A methionine sits in the middle of the binding site on this target, a DUF3887 domain-containing protein from Tenacibaculum. It lies on a strand beside a tryptophan, forming a greasy patch with acidic side chains around it. The binder is a helical minibinder of 71 residues.

The target sequence, which may be one domain of the full protein: MKKMICIILLLCVSQVSFAQTDADYEKLVEKITDLINTKDIKSIYDLFSEPLKKENSFENFEKSILGYQEELGKITSTEFWMEGELGNCYLLEFEQASMVLIVKLLSDNKISVFNVEEY

The starting binder: SMEVREAIELIDLYQRRYREGASRDGLRAIIQALLAVAKQASPEELEEVYDVGVQRHDEAFVRMMLKKVTA

Computed backbone of the complex, before any changes:
Amino acid sequence: MKKMICIILLLCVSQVSFAQTDADYEKLVEKITDLINTKDIKSIYDLFSEPLKKENSFENFEKSILGYQEELGKITSTEFWMEGELGNCYLLEFEQASMVLIVKLLSDNKISVFNVEEY
Amino acid sequence: SMEVREAIELIDLYQRRYREGASRDGLRAIIQALLAVAKQASPEELEEVYDVGVQRHDEAFVRMMLKKVTA
């Protein structure tokens, strides 16, 4: 009985230690917003996991993000929309339109999913 | 079917609770319930959920909800 209680407590501590929190995502989205608005796209790309970088060249990524900024203006607010195993969705309010950011963090805080879609 | 009805009720509930400012934990619980229902649903039933859902909600919302539970 005491062994089972200790095992349960260890599992709970391990779960908390490895889980990415809602706060981790809030900080990430806030950072992404600031980096987009100041056109520091390289700093966003540096957060990508190696597999994500392999799928998306920096040149193509930068062109797409700066294209959104040029067309839509600055991001004025963000709002959590929904979470999911394949990524969390945030509403990005640009000056001219709303977009959806889909983003997923790995346990090492690298980005494994980064997608900006029309709403 | 029972799965289609339950899925639609959960999608309705999510939208309502989201507009009311429900906590992340509350919204997460609704997604988990929808995931469980979607696992029991056939592809045909999921298509019906989409068709009924867009009659009641924005297509973008229904699409994104189903994307979260069928990937």
């Amino acid at each position: 009985m005491k062994k089972m209680i200790c095992i349960i407590l260890l599992l709970c501590v391990s779960q908390v230690s490895f889980a990415q929190t809602d706060a981790d995502y809030e900080k990430l989205v806030e950072k992404i917003t600031d980096l987009i608005n100041t056109k520091d796209i390289k700093s966003i790309y540096d957060l990508f996991s190696e597999p994500l970088k392999k799928e998306n060249s920096f040149e193509n990524f930068e062109k797409s993000i700066l294209g959104y900024q040029e067309e839509l203006g600055k991001i004025t607010s963000t709002e959590f929309w929904m979470e999911g195993e394949l990524g969390n969705c945030y509403l990005l309010e640009f000056e001219q339109a709303s977009m959806v950011l889909i983003v997923k963090l790995l346990s090492d805080n690298k980005i494994s999913v980064f997608n900006v879609e029309e709403y | 079917s029972m799965e289609v009805r339950e899925a639609i009720e959960l999608i309705d509930l999510y939208q309502r609770r989201y507009r009311e400012g429900a906590s992340r934990d509350g919204l997460r619980a609704i997604i988990q319930a929808l995931l469980a229902v979607a696992k029991q649903a056939s592809p045909e039933e999921l298509e019906e959920v989409y068709d009924v859902g867009v009659q009641r909600h924005d297509e973008a919302f229904v699409r994104m909800m189903l994307k979260k539970v069928t990937a």

Every structure here is computed, and every effect on binding is a judgment drawn from a prediction model's rating of the interface, with nothing measured. Each variant makes a substitution in the binder and is compared with the baseline, the best design up to that point.

## Tyr18Phe

Tyr18Phe, in the binder's first helix, makes predicted binding weaker. The tyrosine rests against the target's Trp81 and hydrogen bonds to its Glu79 and to the backbone of its Phe80. Phenylalanine keeps the ring but lacks the hydroxyl, and the variant has no reliable placement on the target. The likely lesson is that those hydrogen bonds supply something the ring alone cannot.

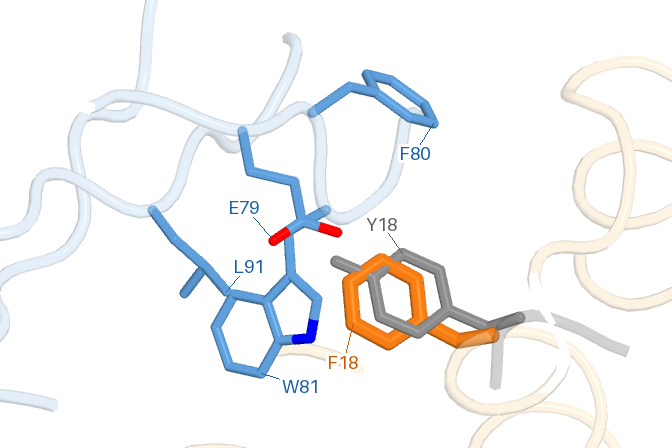
Tyr18Phe, with the old side chain in gray, the new one in orange, and target residues Glu79, Phe80, Trp81 and Leu91 in blue. Dashes in these pictures mark polar contacts in a single prediction; the text counts only contacts that most of the models share.

## Phe61Arg

Phe61Arg is inferior to the baseline by the score. From the binder's fourth helix, Phe61 lies against the target's Trp81 and Met82. Arginine would bring a charge to this nonpolar patch, where shedding water is probably costly, although the modelled complex is too uncertain to show where it goes.

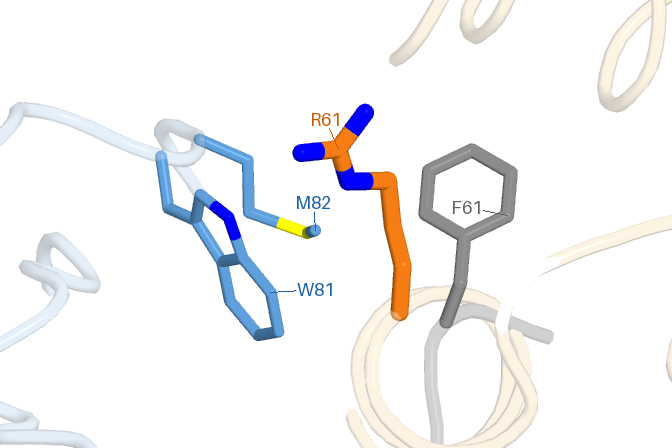
Phe61Arg beside the target's Trp81 and Met82.

## Arg24Val

With Arg24Val, predicted binding is much weaker. Arg24, on the binder's second helix, forms salt bridges with the target's Asp22 and Glu26 and leans on its Phe80. Valine is short and uncharged, so it could not keep those bridges. No trustworthy arrangement emerges for the variant, plausibly because an electrostatic anchor is gone.

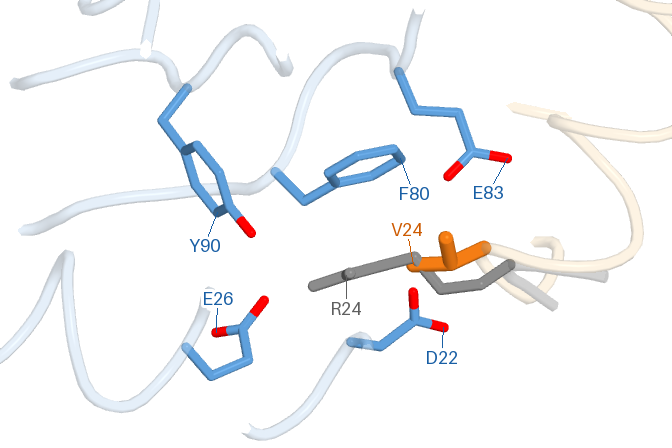
Arg24Val laid onto the baseline pose, with target residues Asp22, Glu26, Phe80, Glu83 and Tyr90.

## Met64Leu

Met64Leu proves far inferior by the score. The binder's Met64 reaches from the fourth helix into a cluster of target side chains: Trp81, Met82, Cys89 and Ile102. Leucine is also hydrophobic, yet it leaves the docking uncertain. Shape may be the issue, since a flexible, unbranched methionine can thread into spaces that a forked side chain cannot.

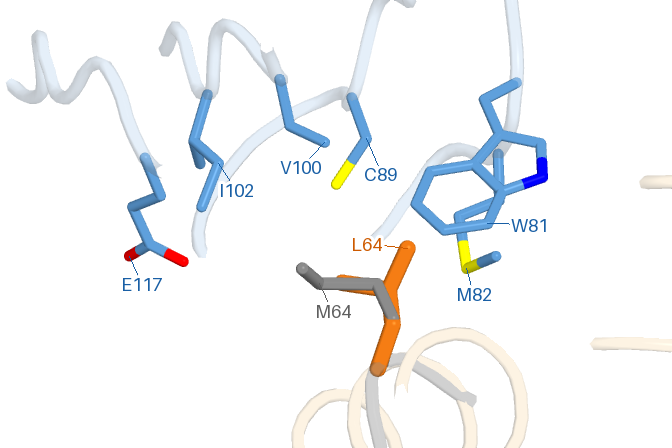
Met64Leu overlaid on the baseline pose, among target residues including Trp81, Met82, Cys89 and Ile102.

## Arg28Tyr

Predicted binding weakens with Arg28Tyr. One helical turn along the binder from Arg24, Arg28 pairs its positive charge with the target's Asp22 and Glu83. Tyrosine can donate a hydrogen bond but has no charge to offer these acids, which may account for the decline. Its own contacts cannot be assigned with confidence.

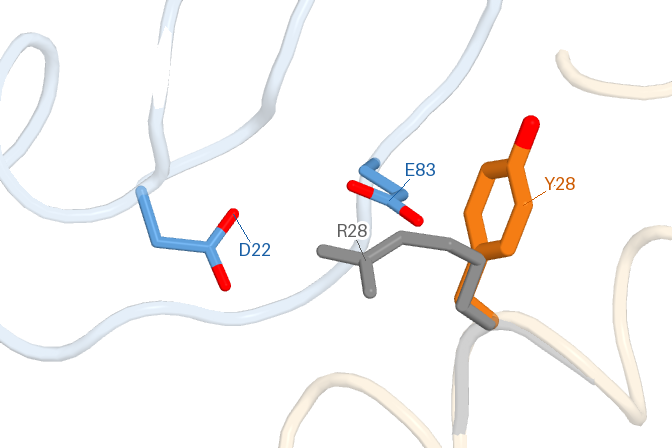
Arg28Tyr placed on the baseline pose near the target's Asp22 and Glu83.

## Phe61Tyr

The Phe61Tyr variant has much weaker predicted binding. It adds only a hydroxyl to the ring that meets the target's Trp81 and Met82, yet the binder no longer settles convincingly on the site. Taken with the arginine result, this suggests that the position has little room for a longer side chain with a polar tip.

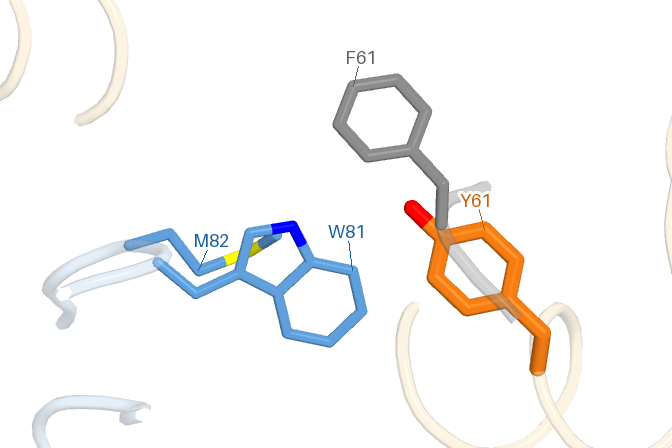
Phe61Tyr superimposed on the baseline pose, with the target's Trp81 and Met82.

## Phe61Thr

Phe61Thr leaves predicted binding about the same, and the baseline keeps phenylalanine. Threonine gives up the ring's packing and only grazes the target's Trp81 and Tyr119. Elsewhere, the binder's Arg24 gains a hydrogen bond to the target's Tyr90, which may offset the loss. An aromatic ring thus seems optional here, and a polar group tolerable on a short side chain.

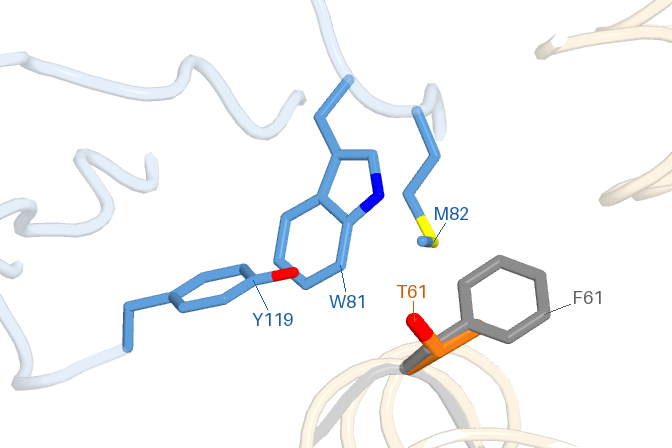
Phe61Thr with target residues Trp81, Met82 and Tyr119.

## Arg24Asn

By the score, Arg24Asn is far inferior. Asparagine is polar, but it lacks the charge and length that let arginine bridge to the target's Asp22 and Glu26, and the variant's position on the target is unresolved. Since valine fares similarly, this spot appears to need a long, positive side chain, with polarity alone falling short.

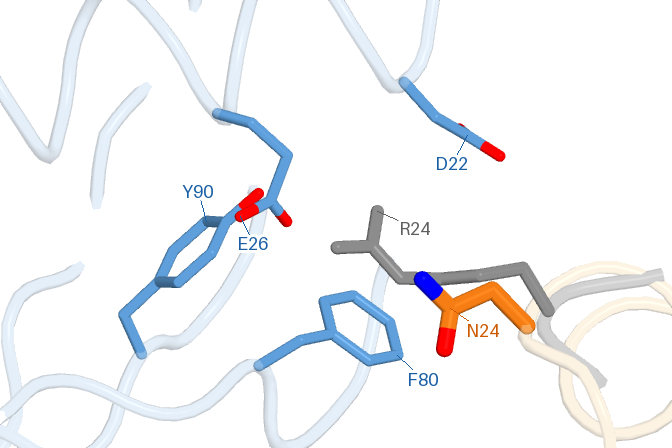
Arg24Asn laid onto the baseline pose, with target residues Asp22, Glu26, Phe80 and Tyr90.

## Met64Gly

Met64Gly sharply weakens predicted binding. Glycine removes the whole side chain that nestles among the target's Trp81, Met82, Cys89 and Ile102, and no dependable complex is predicted. The lost packing is a likely cause, and glycine's flexibility may also loosen the binder's fourth helix.

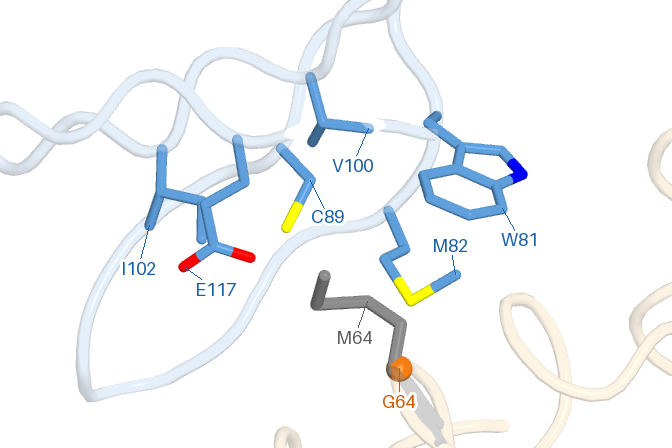
Met64Gly on the baseline pose, facing target residues including Trp81, Met82, Cys89 and Ile102.

## Ile31Met

With Ile31Met, predicted binding is much stronger, and this variant becomes the baseline. Isoleucine, on the binder's second helix, only brushes the target's Glu83, whereas methionine settles against the target's Met82. The longer, more flexible chain seems to reach hydrophobic surface that isoleucine misses, adding to the cover that the first and fourth helices already give this residue.

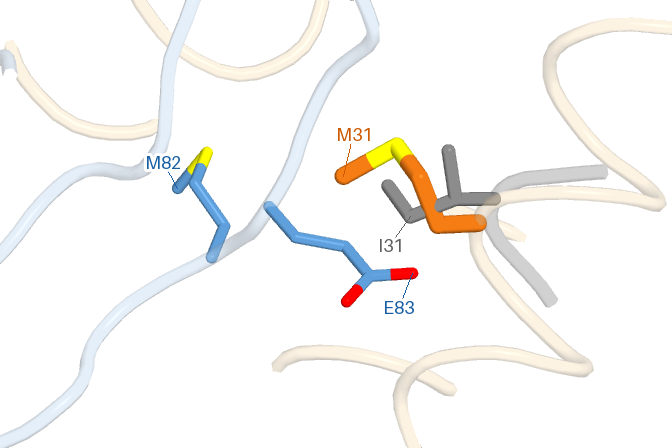
Ile31Met next to the target's Met82 and Glu83.

## Tyr14Leu

Tyr14Leu, made on the baseline that now carries Met31, is far inferior by the score. Tyr14, in the binder's first helix, touches the target's Met82 and hydrogen bonds to the backbone of its Trp81. The leucine variant cannot be placed reliably. Leucine might keep some greasy contact, but its shorter reach and missing hydroxyl probably count against it.

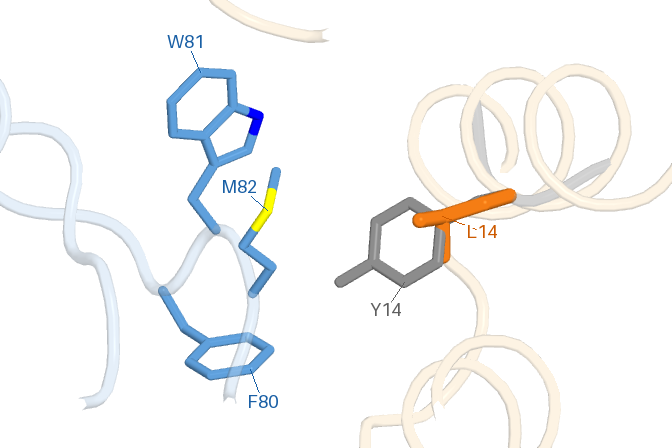
Tyr14Leu overlaid on the baseline pose, with the target's Phe80, Trp81 and Met82.

## Arg28Leu

Predicted binding is much weaker for Arg28Leu. An arginine that forms salt bridges with the target's Asp22 and Glu83 gives way to a plain hydrocarbon, and the binding geometry becomes doubtful. As with tyrosine here, the simplest reading is that the acids miss their positive partner.

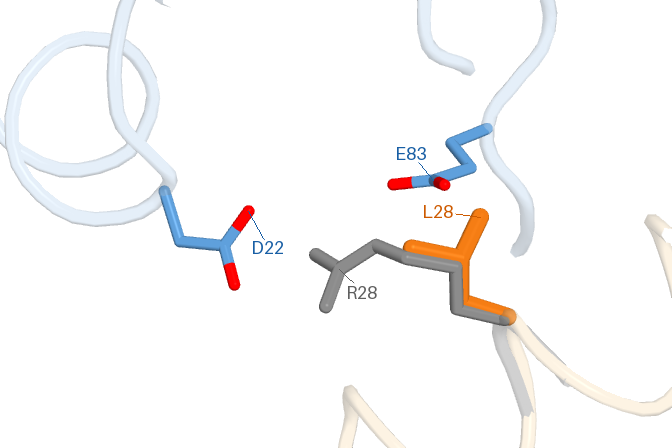
Arg28Leu set onto the baseline pose beside the target's Asp22 and Glu83.

## Arg28Lys

Arg28Lys comes out inferior by the score. Lysine keeps both the packing and the salt bridge with the target's Glu83, but loses the bridge to its Asp22. Positive charge therefore seems to be only part of the requirement. Arginine's broad guanidinium group can span both acids, while lysine's compact amine serves just Glu83 in this model.

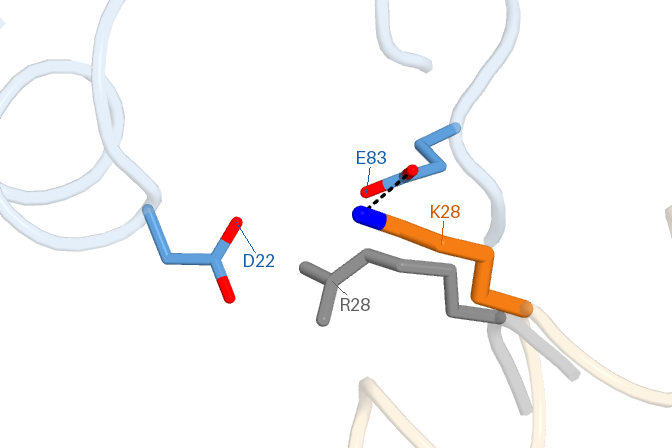
Arg28Lys with target residues Asp22 and Glu83.

## Tyr14Phe

Tyr14Phe gives far weaker predicted binding. The ring that meets the target's Met82 remains, but the hydroxyl is gone and the prediction offers no credible docking. Leucine and phenylalanine both lack that hydroxyl, which points to the hydrogen bond with the target's Trp81 backbone as the important feature.

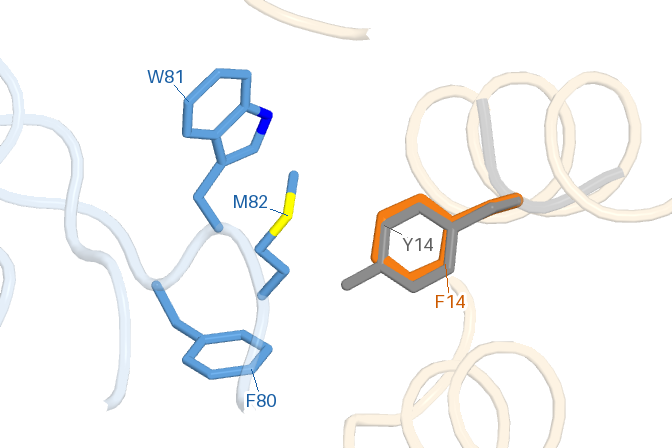
Tyr14Phe superimposed on the baseline pose, with the target's Phe80, Trp81 and Met82.

## Leu35Arg

Leu35Arg is superior by the score and joins Met31 in the baseline. At this position on the binder's second helix, neither the old leucine nor the new arginine holds a consistent contact with the target, so the contacts do not explain the gain. Longer-range attraction to the acidic site is one possibility.

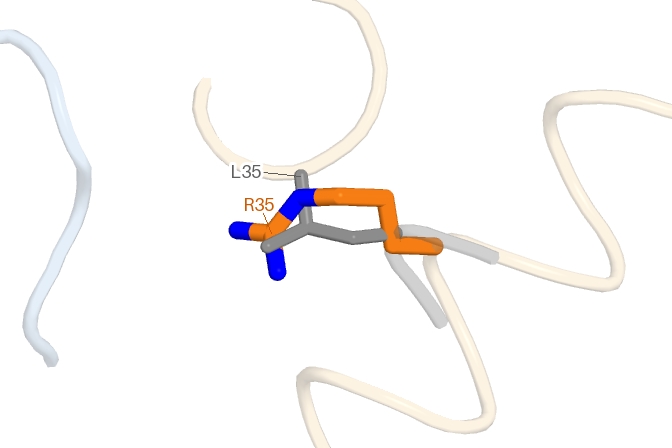
Leu35Arg, with no target residue near enough to be drawn.

## Lys68Gln

Lys68Gln makes predicted binding much stronger and is carried forward. The lysine, on the binder's fourth helix, lies against the target's Met82 and Cys89 and hydrogen bonds to the backbone of its Gly87. Glutamine touches the target's Met82, Gly84 and Leu86 and hydrogen bonds along the backbone of Gly84, Glu85, Leu86 and Gly87, while its own backbone bonds to that of Glu85. An amide can both donate and accept hydrogen bonds, which probably suits this turn in the target.

Other contacts appear too and may contribute. The binder's Arg24 gains a salt bridge to the target's Glu83 and a hydrogen bond to its Asn88, and the binder's Arg35 now rests on the target's Glu85.

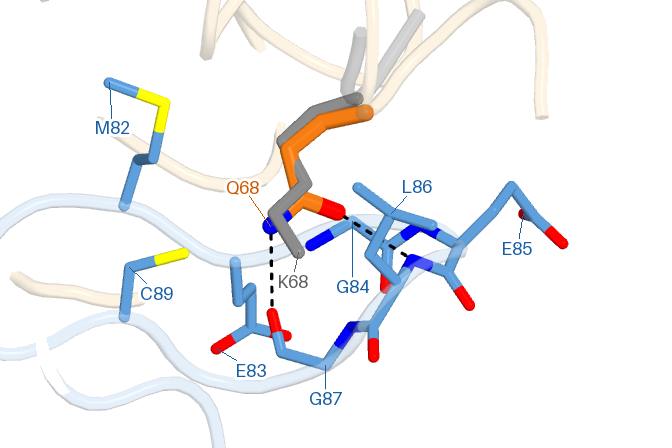
Lys68Gln with the target's Met82 through Gly87, and Cys89.

## Met65His

Predicted binding is essentially unchanged by Met65His, so the baseline retains methionine. Both side chains contact the target's Met82 from the binder's fourth helix. Histidine apparently supplies comparable packing despite being more polar.

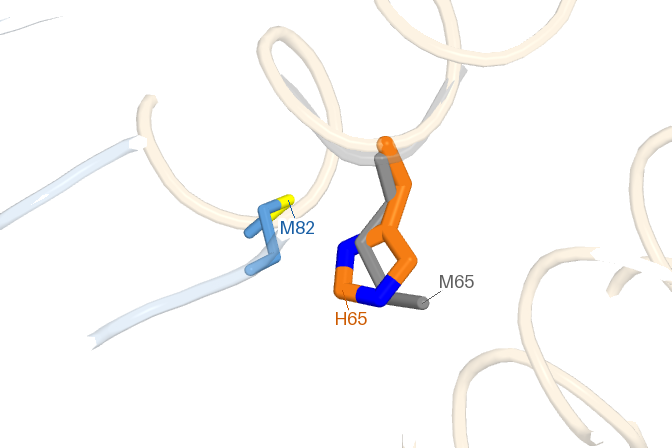
Met65His beside the target's Met82.

## What this target wants

The best design overall is Ile31Met + Leu35Arg + Lys68Gln, with a confidently modelled interface and much stronger predicted binding than the start.

Its sequence: SMEVREAIELIDLYQRRYREGASRDGLRAIMQALRAVAKQASPEELEEVYDVGVQRHDEAFVRMMLKQVTA

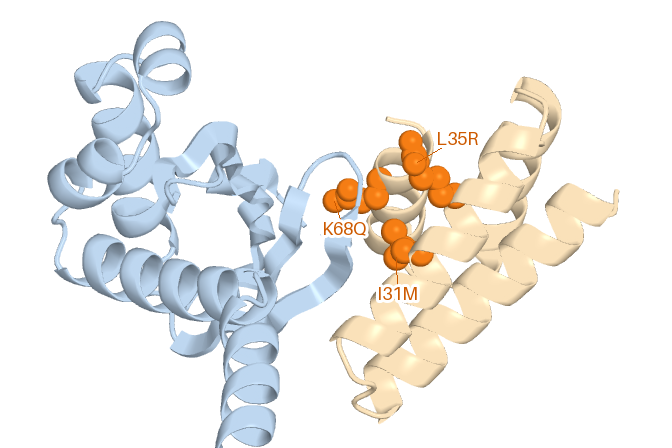
The whole final complex, with the target in pale blue, the binder in pale orange, and side chains that differ from the start as orange spheres.

The predictions favor a binder that surrounds the target's Trp81 and Met82 with well-fitted nonpolar side chains. Methionine is preferred at binder positions 31 and 64, ahead of the branched alternatives tried and of glycine at 64. Position 61 accepts phenylalanine or threonine but disfavors arginine and tyrosine, while position 65 takes methionine or histidine.

Around that patch, they favor hydrogen bonds to the target's backbone, from tyrosines at binder positions 14 and 18 and glutamine at 68. For the target's acidic Asp22, Glu26 and Glu83, they favor arginines at binder positions 24 and 28. Arginine is also preferred at 35, where it forms a salt bridge with the target's Glu85 in the final model.

The changes to avoid include neutral residues at binder positions 24 and 28, along with several swaps that look conservative: phenylalanine at 14 or 18, lysine at 28 and leucine at 64 all weaken predicted binding.